Designing an antibody against the AbiEii toxin

Our target is a sequence from the AbiEii nucleotidyltransferase toxin of Granulicella aggregans, possibly a single domain of it. The site is mostly helical, with many charged side chains around a few hydrophobic ones. All the structures and outcomes here come from computer prediction, not from experiment.

The target sequence: MDPYDIALCKLKRDNDRDFQDMLFLARTTPFDLEVFEQRYREELRPYLFGSVGEADLTFARWMEAIKEDRGKAED

The starting antibody Fv: VH: EVQLVESGGGLVQPGGSLRLSCAASGYTKTVLWSHWVRQAPGKGLEWVARVNLILLVPSYNQKFKGRFTLSVDNSKNTAYLQMNSLRAEDTAVYYCARNNLEWWGQGTLVTVSS VL: DIQMTQSPSSLSASVGDRVTITCRSSQSIGSSIIDKLIHWYQQKPGKAPKLLIYTISSLASGVPSRFSGSGSGTDFTLTISSLQPEDFATYFCSQLAKLPYTFGQGTKVEIK

Predicted complex (target, then binder):
Amino acid sequence: MDPYDIALCKLKRDNDRDFQDMLFLARTTPFDLEVFEQRYREELRPYLFGSVGEADLTFARWMEAIKEDRGKAED
Amino acid sequence: EVQLVESGGGLVQPGGSLRLSCAASGYTKTVLWSHWVRQAPGKGLEWVARVNLILLVPSYNQKFKGRFTLSVDNSKNTAYLQMNSLRAEDTAVYYCARNNLEWWGQGTLVTVSS
Amino acid sequence: DIQMTQSPSSLSASVGDRVTITCRSSQSIGSSIIDKLIHWYQQKPGKAPKLLIYTISSLASGVPSRFSGSGSGTDFTLTISSLQPEDFATYFCSQLAKLPYTFGQGTKVEIK
């Protein structure tokens, strides 16, 4: 199971522990944000029933948080 | 249900300081960001700053950087906006909001006048 | 900074009218999900803004289906299909794609 599959499974649950696990994954693997979005759009988003808008917000929050974390490390 | 309560507004002279508080309760989702947004009387909305509540990383509208500072007390579920060197044009209602600006408090009025 | 410009600044309408408010960004909003954070808010006098539409077209919880949103690129639209008495308010768009986050100047919807 690759890092993107793991992140997508955790996104479906969207709890504090899953957010922390996602950050750890993004720090310890070559996690490409463009690939992550492509996988979300192709592999998870089409199969969400009901709450696509809410999932999009969670995904957007996670993407932005990874960017914040990477910016913090560079500083 | 999420409730956000701002406090700490009031009347202050130019050059003065105030600390605003935003206390929160009733979370049902992961909360990553706390924001401040202000609205001058009869004017539109202006984003001031946010802080990531987990990473403790602040981001400021550059217009306010150096005068306004965010801080967080997670044990009280409270975010703070420290405002220094206040000017008349800082007169506004200050709202706190969470995450992607989905939830807003009712605001606290700051009036900067001699 | 991305500027958000609303049109019109105000309008007068009757109950039952279809109302359309537009918002134009100074830069194109990309196709990424994190770029599509265009939200619409309703604000009544003395009250905080209330989220109506998020991510261009998603209806916030408890918001009536007469509200809808659409758009892409630089042009975004809020539509009220049949105006009700409780809809007389000021409406704001916002972008949360890039810091600093910015809002349109507002559109006041008044009773005719």

Numbering runs sequentially along each chain. Antibody residues are marked heavy-chain or light-chain, and unmarked residues are the target's. Each candidate is compared with the parent sequence, the best design so far.

We begin with heavy-chain Trp33Tyr/Asn100Phe and light-chain Ser31Asp, which rank level with the parent sequence. The tyrosine keeps the tryptophan's hydrogen bond to Glu68 and adds one to Glu64. The phenylalanine gives up a hydrogen bond to Arg61 and lies across Ala60, Arg61 and Glu64. Heavy-chain Arg50 loses its salt bridge to Glu64, so gains and losses may cancel. We keep none of these edits.

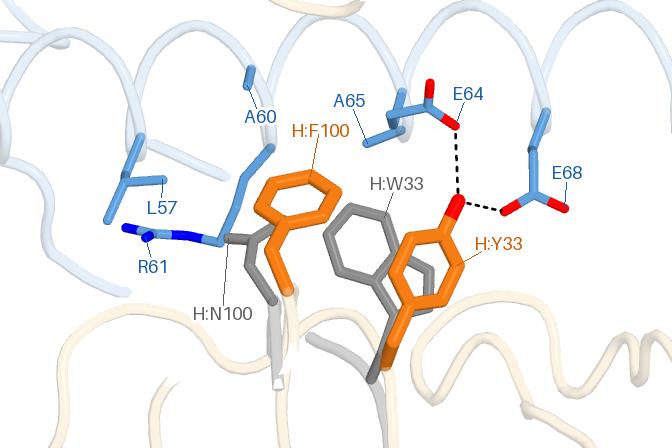
Heavy-chain Trp33Tyr/Asn100Phe near Arg61, Glu64 and Glu68, with old side chains gray, new ones orange and target residues blue. Dashes in these pictures mark polar contacts in a single prediction; the text counts only contacts that most of the models share.

Heavy-chain Lys29His/Glu102Asp with light-chain Gly30Ser ranks lower. The lysine's salt bridge to Glu54 and the glutamate's to Arg61 both vanish, plausibly because the replacements are shorter and histidine is usually uncharged. The serine, like the glycine, makes no lasting contact.

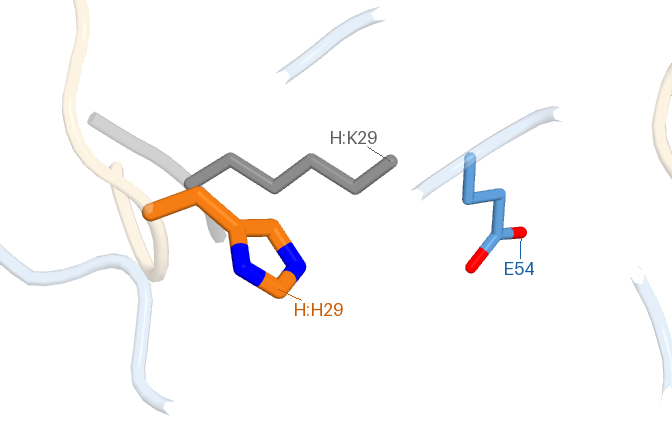
Heavy-chain Lys29His beside the target's Glu54.

With heavy-chain Thr30Arg and light-chain Ile33Asn, binding is predicted to be weaker. The arginine finds a salt bridge to Asp14, but the isoleucine had been nestled among Tyr40, Arg41, Asp56 and Phe59. Asparagine keeps only the backbone hydrogen bond to Glu37, and is probably too small and polar for that patch.

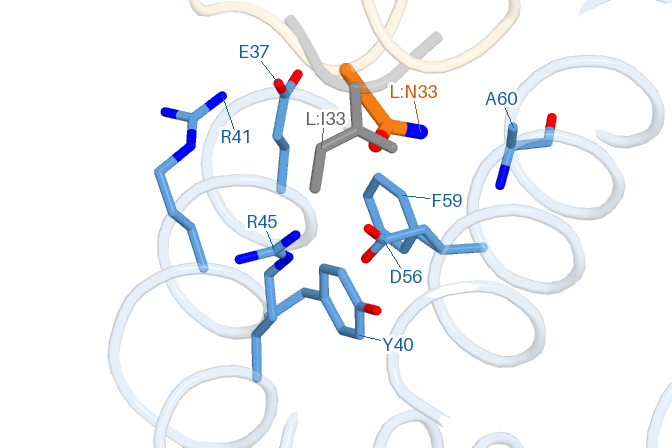
Light-chain Ile33Asn with Glu37, Tyr40, Arg41, Asp56 and Phe59.

Next, heavy-chain Val31Asn/Ile54Tyr/Asn100Phe ranks higher and becomes the parent sequence. In CDR-H2, the tyrosine retains the isoleucine's contact with Phe19, extends to Gln20 and hydrogen-bonds to Asp16, which the new asparagine just grazes. In CDR-H3, phenylalanine again covers Ala60, Arg61 and Glu64. Rings may suit these broad helical surfaces, though the phenylalanine also appeared in a candidate that made no progress, and we cannot divide the credit.

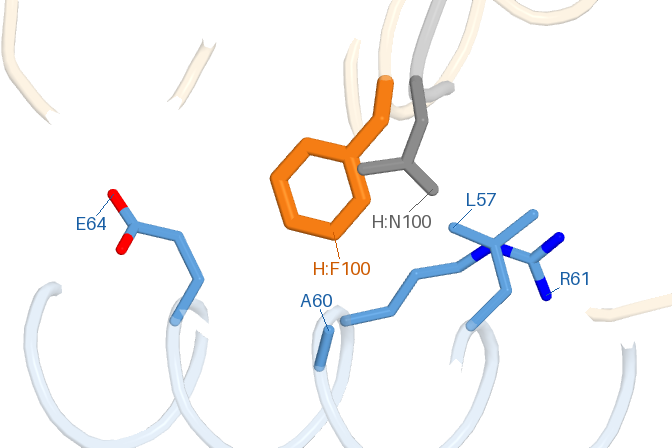
Heavy-chain Asn100Phe with Leu57, Ala60, Arg61 and Glu64.

Now take heavy-chain Leu55Tyr with light-chain Ser32Tyr/Tyr54Thr, a candidate that ranks lower. The heavy-chain tyrosine reaches Leu23 and hydrogen-bonds to Arg27, while the new light-chain tyrosine replaces a hydrogen bond to Glu37 with simple contact. Threonine at the framework position still meets Leu57 but loses Gly53 and the hydrogen bond to the Glu54 backbone, which may outweigh the gains.

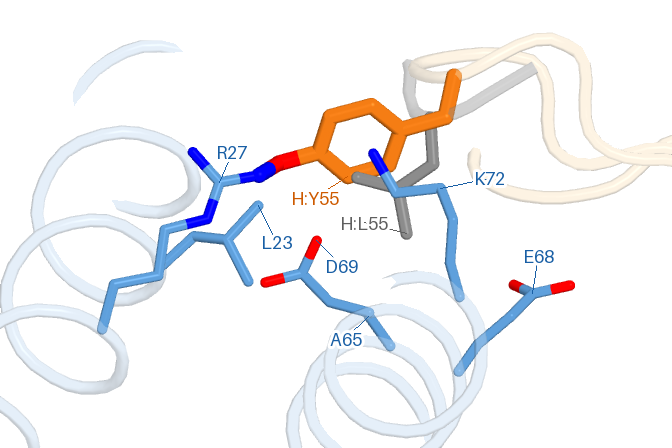
Heavy-chain Leu55Tyr with Leu23, Arg27, Asp69 and Lys72.

Heavy-chain Leu53Pro/Glu102Gln is predicted to bind more tightly, and we carry both edits forward. Neither leucine nor proline engages the target, and the glutamine stays against Leu57 while giving up the glutamate's salt bridge to Arg61. Proline might stiffen CDR-H2, but the contacts do not explain the gain.

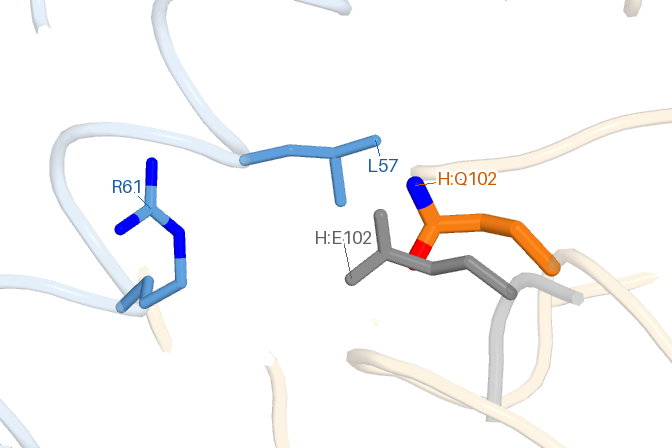
Heavy-chain Glu102Gln beside Leu57 and Arg61.

The pair heavy-chain Tyr54Phe/Leu55Tyr ranks far lower. Without the hydroxyl, the first ring stays on Phe19 and Gln20 but leaves Leu23. The new tyrosine takes up Leu23 and hydrogen-bonds to Asp69, losing the leucine's contact with Ala65 and its backbone hydrogen bond to Lys72. Heavy-chain Asn31 also loses its bond to Asp16. Both candidates with tyrosine here have fallen, so its bulk may displace the loop.

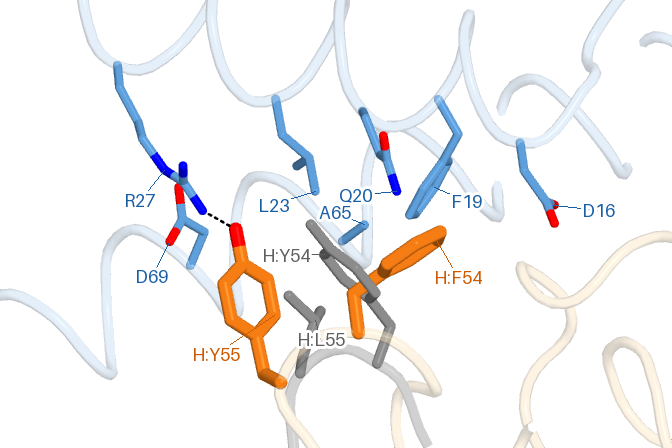
Heavy-chain Tyr54Phe/Leu55Tyr with Phe19, Gln20, Leu23, Ala65 and Asp69.

For heavy-chain Lys29Ser with light-chain Ile33Leu/Leu37Gly, the prediction is weaker binding. Serine exchanges the lysine's salt bridge, by now with Asp14, for a hydrogen bond to Asp16. The new leucine preserves the isoleucine's contacts, while glycine removes a light touch on Leu57 and Ala60. The lost charge pair or a floppier CDR-L1 could be responsible.

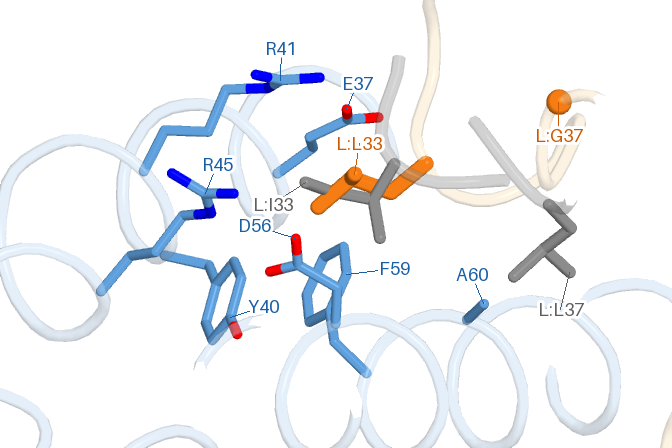
Light-chain Ile33Leu/Leu37Gly with Tyr40, Arg41, Phe59 and Ala60.

Heavy-chain Asn52Tyr and light-chain Tyr54Trp together rank much lower. The asparagine only brushed Glu68, whereas its replacement presses against Phe19 and Arg61, and heavy-chain Asn31 loses its hydrogen bonds to Asp16 and Arg61. Tryptophan still covers Gly53, Glu54 and Leu57, but lacks the tyrosine's bonds to Ser51 and the Glu54 backbone. Added bulk seems a poor exchange for those polar links.

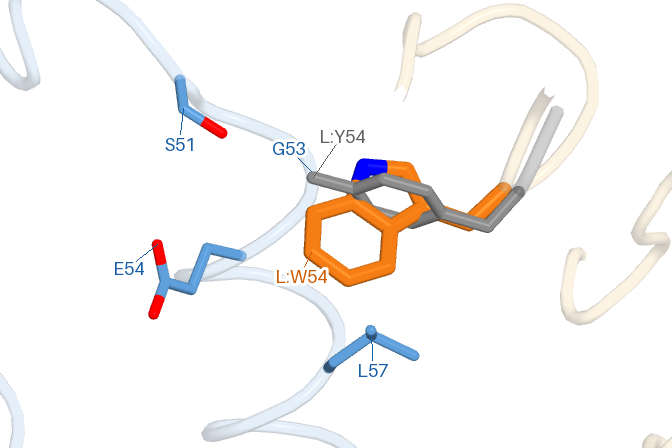
Light-chain Tyr54Trp with Ser51, Gly53, Glu54 and Leu57.

Heavy-chain Leu32Tyr/Asn99Gln with light-chain Ile33Tyr leaves the ranking about where it was, and the parent sequence stays. The heavy-chain tyrosine rests on Arg61 as leucine did, and the longer glutamine hydrogen-bonds to that arginine. The light-chain tyrosine fills most of the isoleucine's patch and bonds to Arg45. Perhaps offsetting this, heavy-chain Phe100 slips from Leu57 and Glu64.

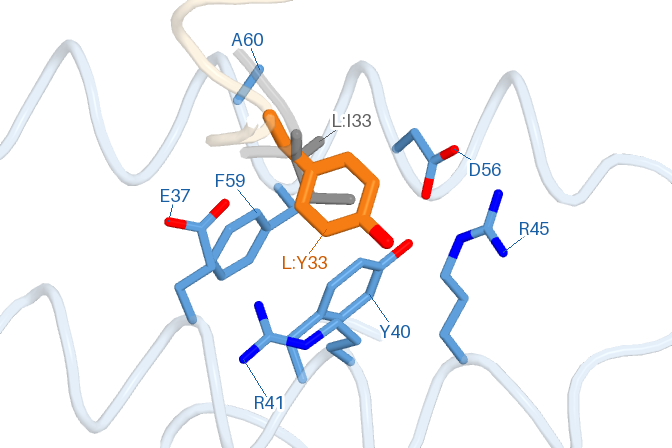
Light-chain Ile33Tyr with Glu37, Tyr40, Arg45, Asp56 and Phe59.

Combine heavy-chain Thr30Ser/Leu55Ile with light-chain Tyr54Trp, and the candidate ranks lower. Serine keeps the threonine's hydrogen bonds to Asp16 with less surface contact. Isoleucine meets Ala65 and Glu68 but drops the backbone bond to Lys72. Tryptophan again forfeits the bonds to Ser51 and Glu54, adding to the suspicion that the tyrosine's hydroxyl matters.

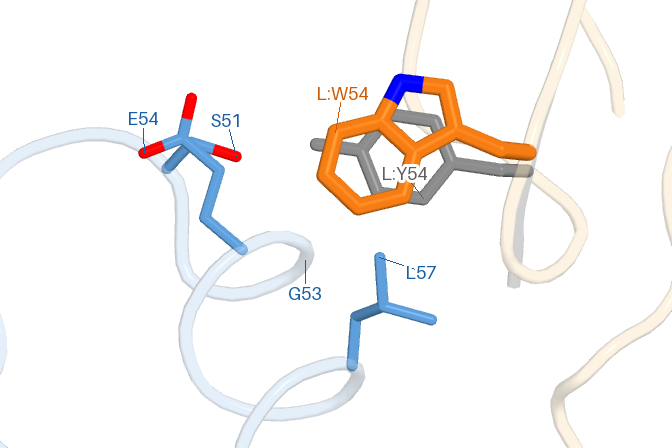
Light-chain Tyr54Trp against Ser51, Gly53, Glu54 and Leu57.

Heavy-chain Trp33Val with light-chain Ser31Met is predicted to bind more weakly. The tryptophan spanned Arg61, Glu64, Ala65 and Glu68, hydrogen-bonding to the last, and valine reaches none of them. Methionine keeps the serine's backbone bond to Arg41, so the missing ring is the likelier cause.

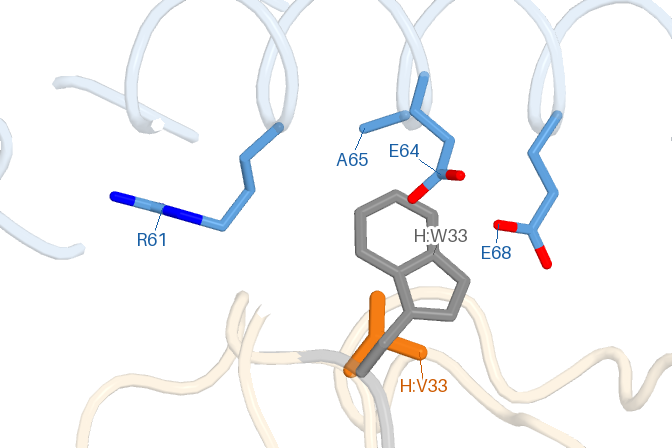
Heavy-chain Trp33Val with Arg61, Glu64, Ala65 and Glu68.

The candidate carrying heavy-chain Arg50Thr/Phe100Leu and light-chain Ser32Tyr ranks far lower. Short, neutral threonine cannot reproduce the arginine's salt bridges to Glu64 and Glu68, and heavy-chain Trp33 loses its bond to Glu68 too. Leucine keeps the phenylalanine's contacts except Glu64, while the tyrosine leans on Glu37, which serine only skimmed. Leaving the glutamates without a positive partner probably costs most.

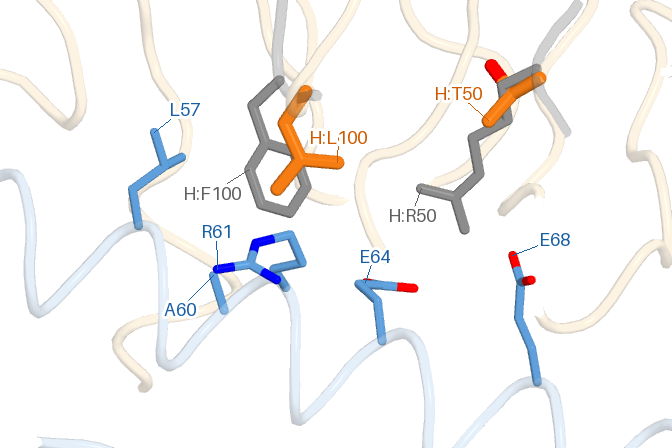
Heavy-chain Arg50Thr/Phe100Leu with Leu57, Ala60, Arg61, Glu64 and Glu68.

Heavy-chain Ser59Ile and light-chain Ser58Trp make no real difference to the ranking, so neither is kept. Both serines sat at the fringe of the interface. Isoleucine now meets Glu68, and tryptophan meets Val52 and Gly53, but heavy-chain Trp33 and Phe100 each lose some contact. Gains at the rim may be balanced by losses in the middle.

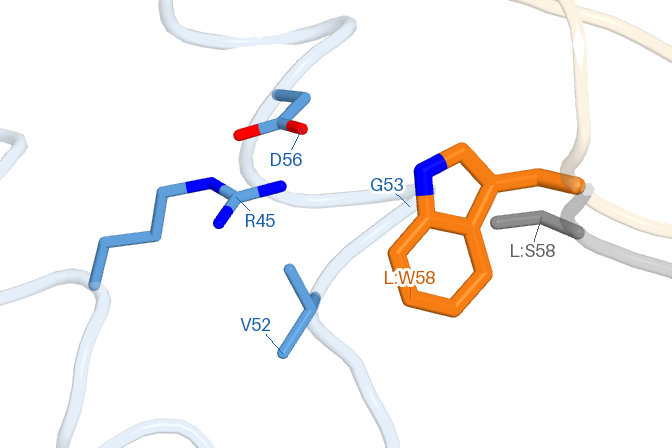
Light-chain Ser58Trp near Val52 and Gly53.

With heavy-chain Thr30Ser/Ser59Leu and light-chain Ser31Thr, the ranking is essentially unchanged, as is our parent sequence. The new serine keeps the hydrogen bonds to Asp16, and the leucine reaches Ala73 where serine had grazed Glu68. The light-chain threonine holds Arg41 through its backbone, as every residue tried there has, which suggests the side chain matters little.

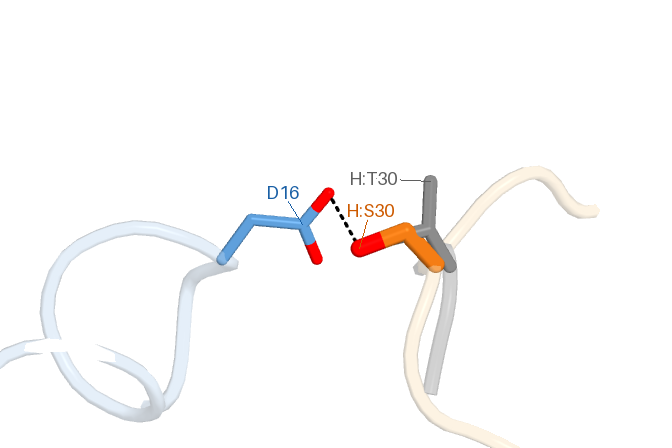
Heavy-chain Thr30Ser beside Asp16.

Heavy-chain Trp33Tyr with light-chain Ser32Thr/Lys36Trp ranks higher, giving a new parent sequence. Tyrosine preserves most of the tryptophan's contacts, including the hydrogen bond to Glu68, and threonine sits more snugly on Glu37 than serine did. The lysine had placed a positive charge close to Arg41, whereas tryptophan lies against Arg41 and Arg45. Replacing repulsion with a ring that suits arginine is a plausible explanation, though that edit is not tested alone.

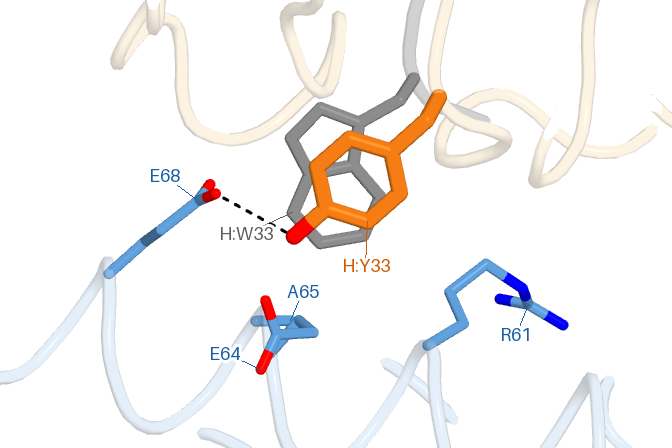
Heavy-chain Trp33Tyr with Arg61, Glu64, Ala65 and Glu68.

Heavy-chain Leu32Trp/Arg50Lys with light-chain Tyr54His is predicted to bind more weakly. Tryptophan meets Arg61 as leucine did, and lysine preserves the salt bridges to Glu64 and Glu68. The clearest loss is at the histidine, which still touches Gly53 and Leu57 but lacks the tyrosine's hydrogen bonds to Ser51 and Glu54.

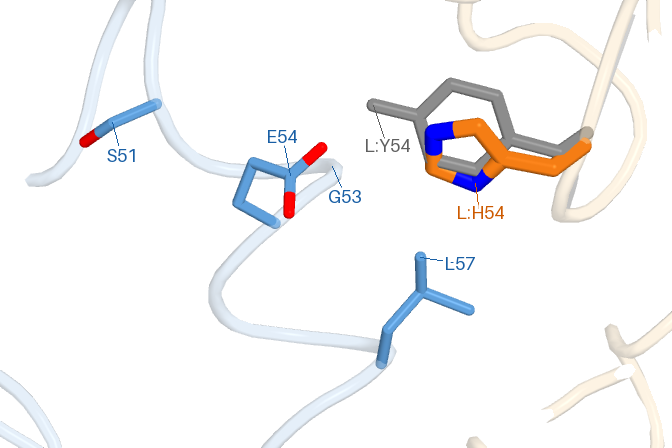
Light-chain Tyr54His with Ser51, Gly53, Glu54 and Leu57.

The best design therefore carries heavy-chain Val31Asn/Trp33Tyr/Leu53Pro/Ile54Tyr/Asn100Phe/Glu102Gln and light-chain Ser32Thr/Lys36Trp. It ranks far higher than the start, and its interface is predicted with confidence.

Its sequence: VH: EVQLVESGGGLVQPGGSLRLSCAASGYTKTNLYSHWVRQAPGKGLEWVARVNPYLLVPSYNQKFKGRFTLSVDNSKNTAYLQMNSLRAEDTAVYYCARNFLQWWGQGTLVTVSS VL: DIQMTQSPSSLSASVGDRVTITCRSSQSIGSTIIDWLIHWYQQKPGKAPKLLIYTISSLASGVPSRFSGSGSGTDFTLTISSLQPEDFATYFCSQLAKLPYTFGQGTKVEIK

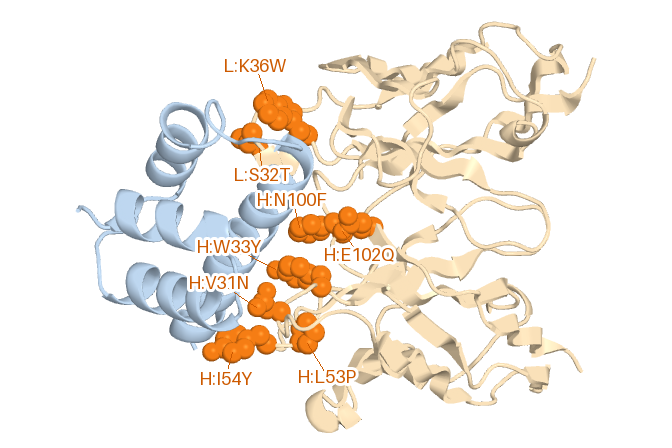
The final complex, with the target pale blue, the antibody pale orange and side chains that differ from the start as orange spheres.

So what does this target want? Remembering that edits always came in groups, the predictions favor a positive charge at heavy-chain 50 for Glu64 and Glu68, with a hydrogen-bonding aromatic at heavy-chain 33. They favor phenylalanine at heavy-chain 100 over Leu57, Ala60 and Arg61, and tyrosine at heavy-chain 54 over Phe19, with leucine next to it. Asp14 and Asp16 are served by lysine, a small hydroxyl side chain and asparagine at heavy-chain 29, 30 and 31.

In the light chain, the predictions favor a sizeable hydrophobic residue at 33 against Tyr40 and Phe59, and tryptophan over lysine at 36, facing Arg41 and Arg45. They also favor keeping light-chain Tyr54 for its hydrogen bonds to Ser51 and Glu54, since every candidate that replaces it ranks lower. They argue against small side chains at heavy-chain 33 and 50, against tyrosine at heavy-chain 52 and 55, and against adding bulk at the expense of established hydrogen bonds.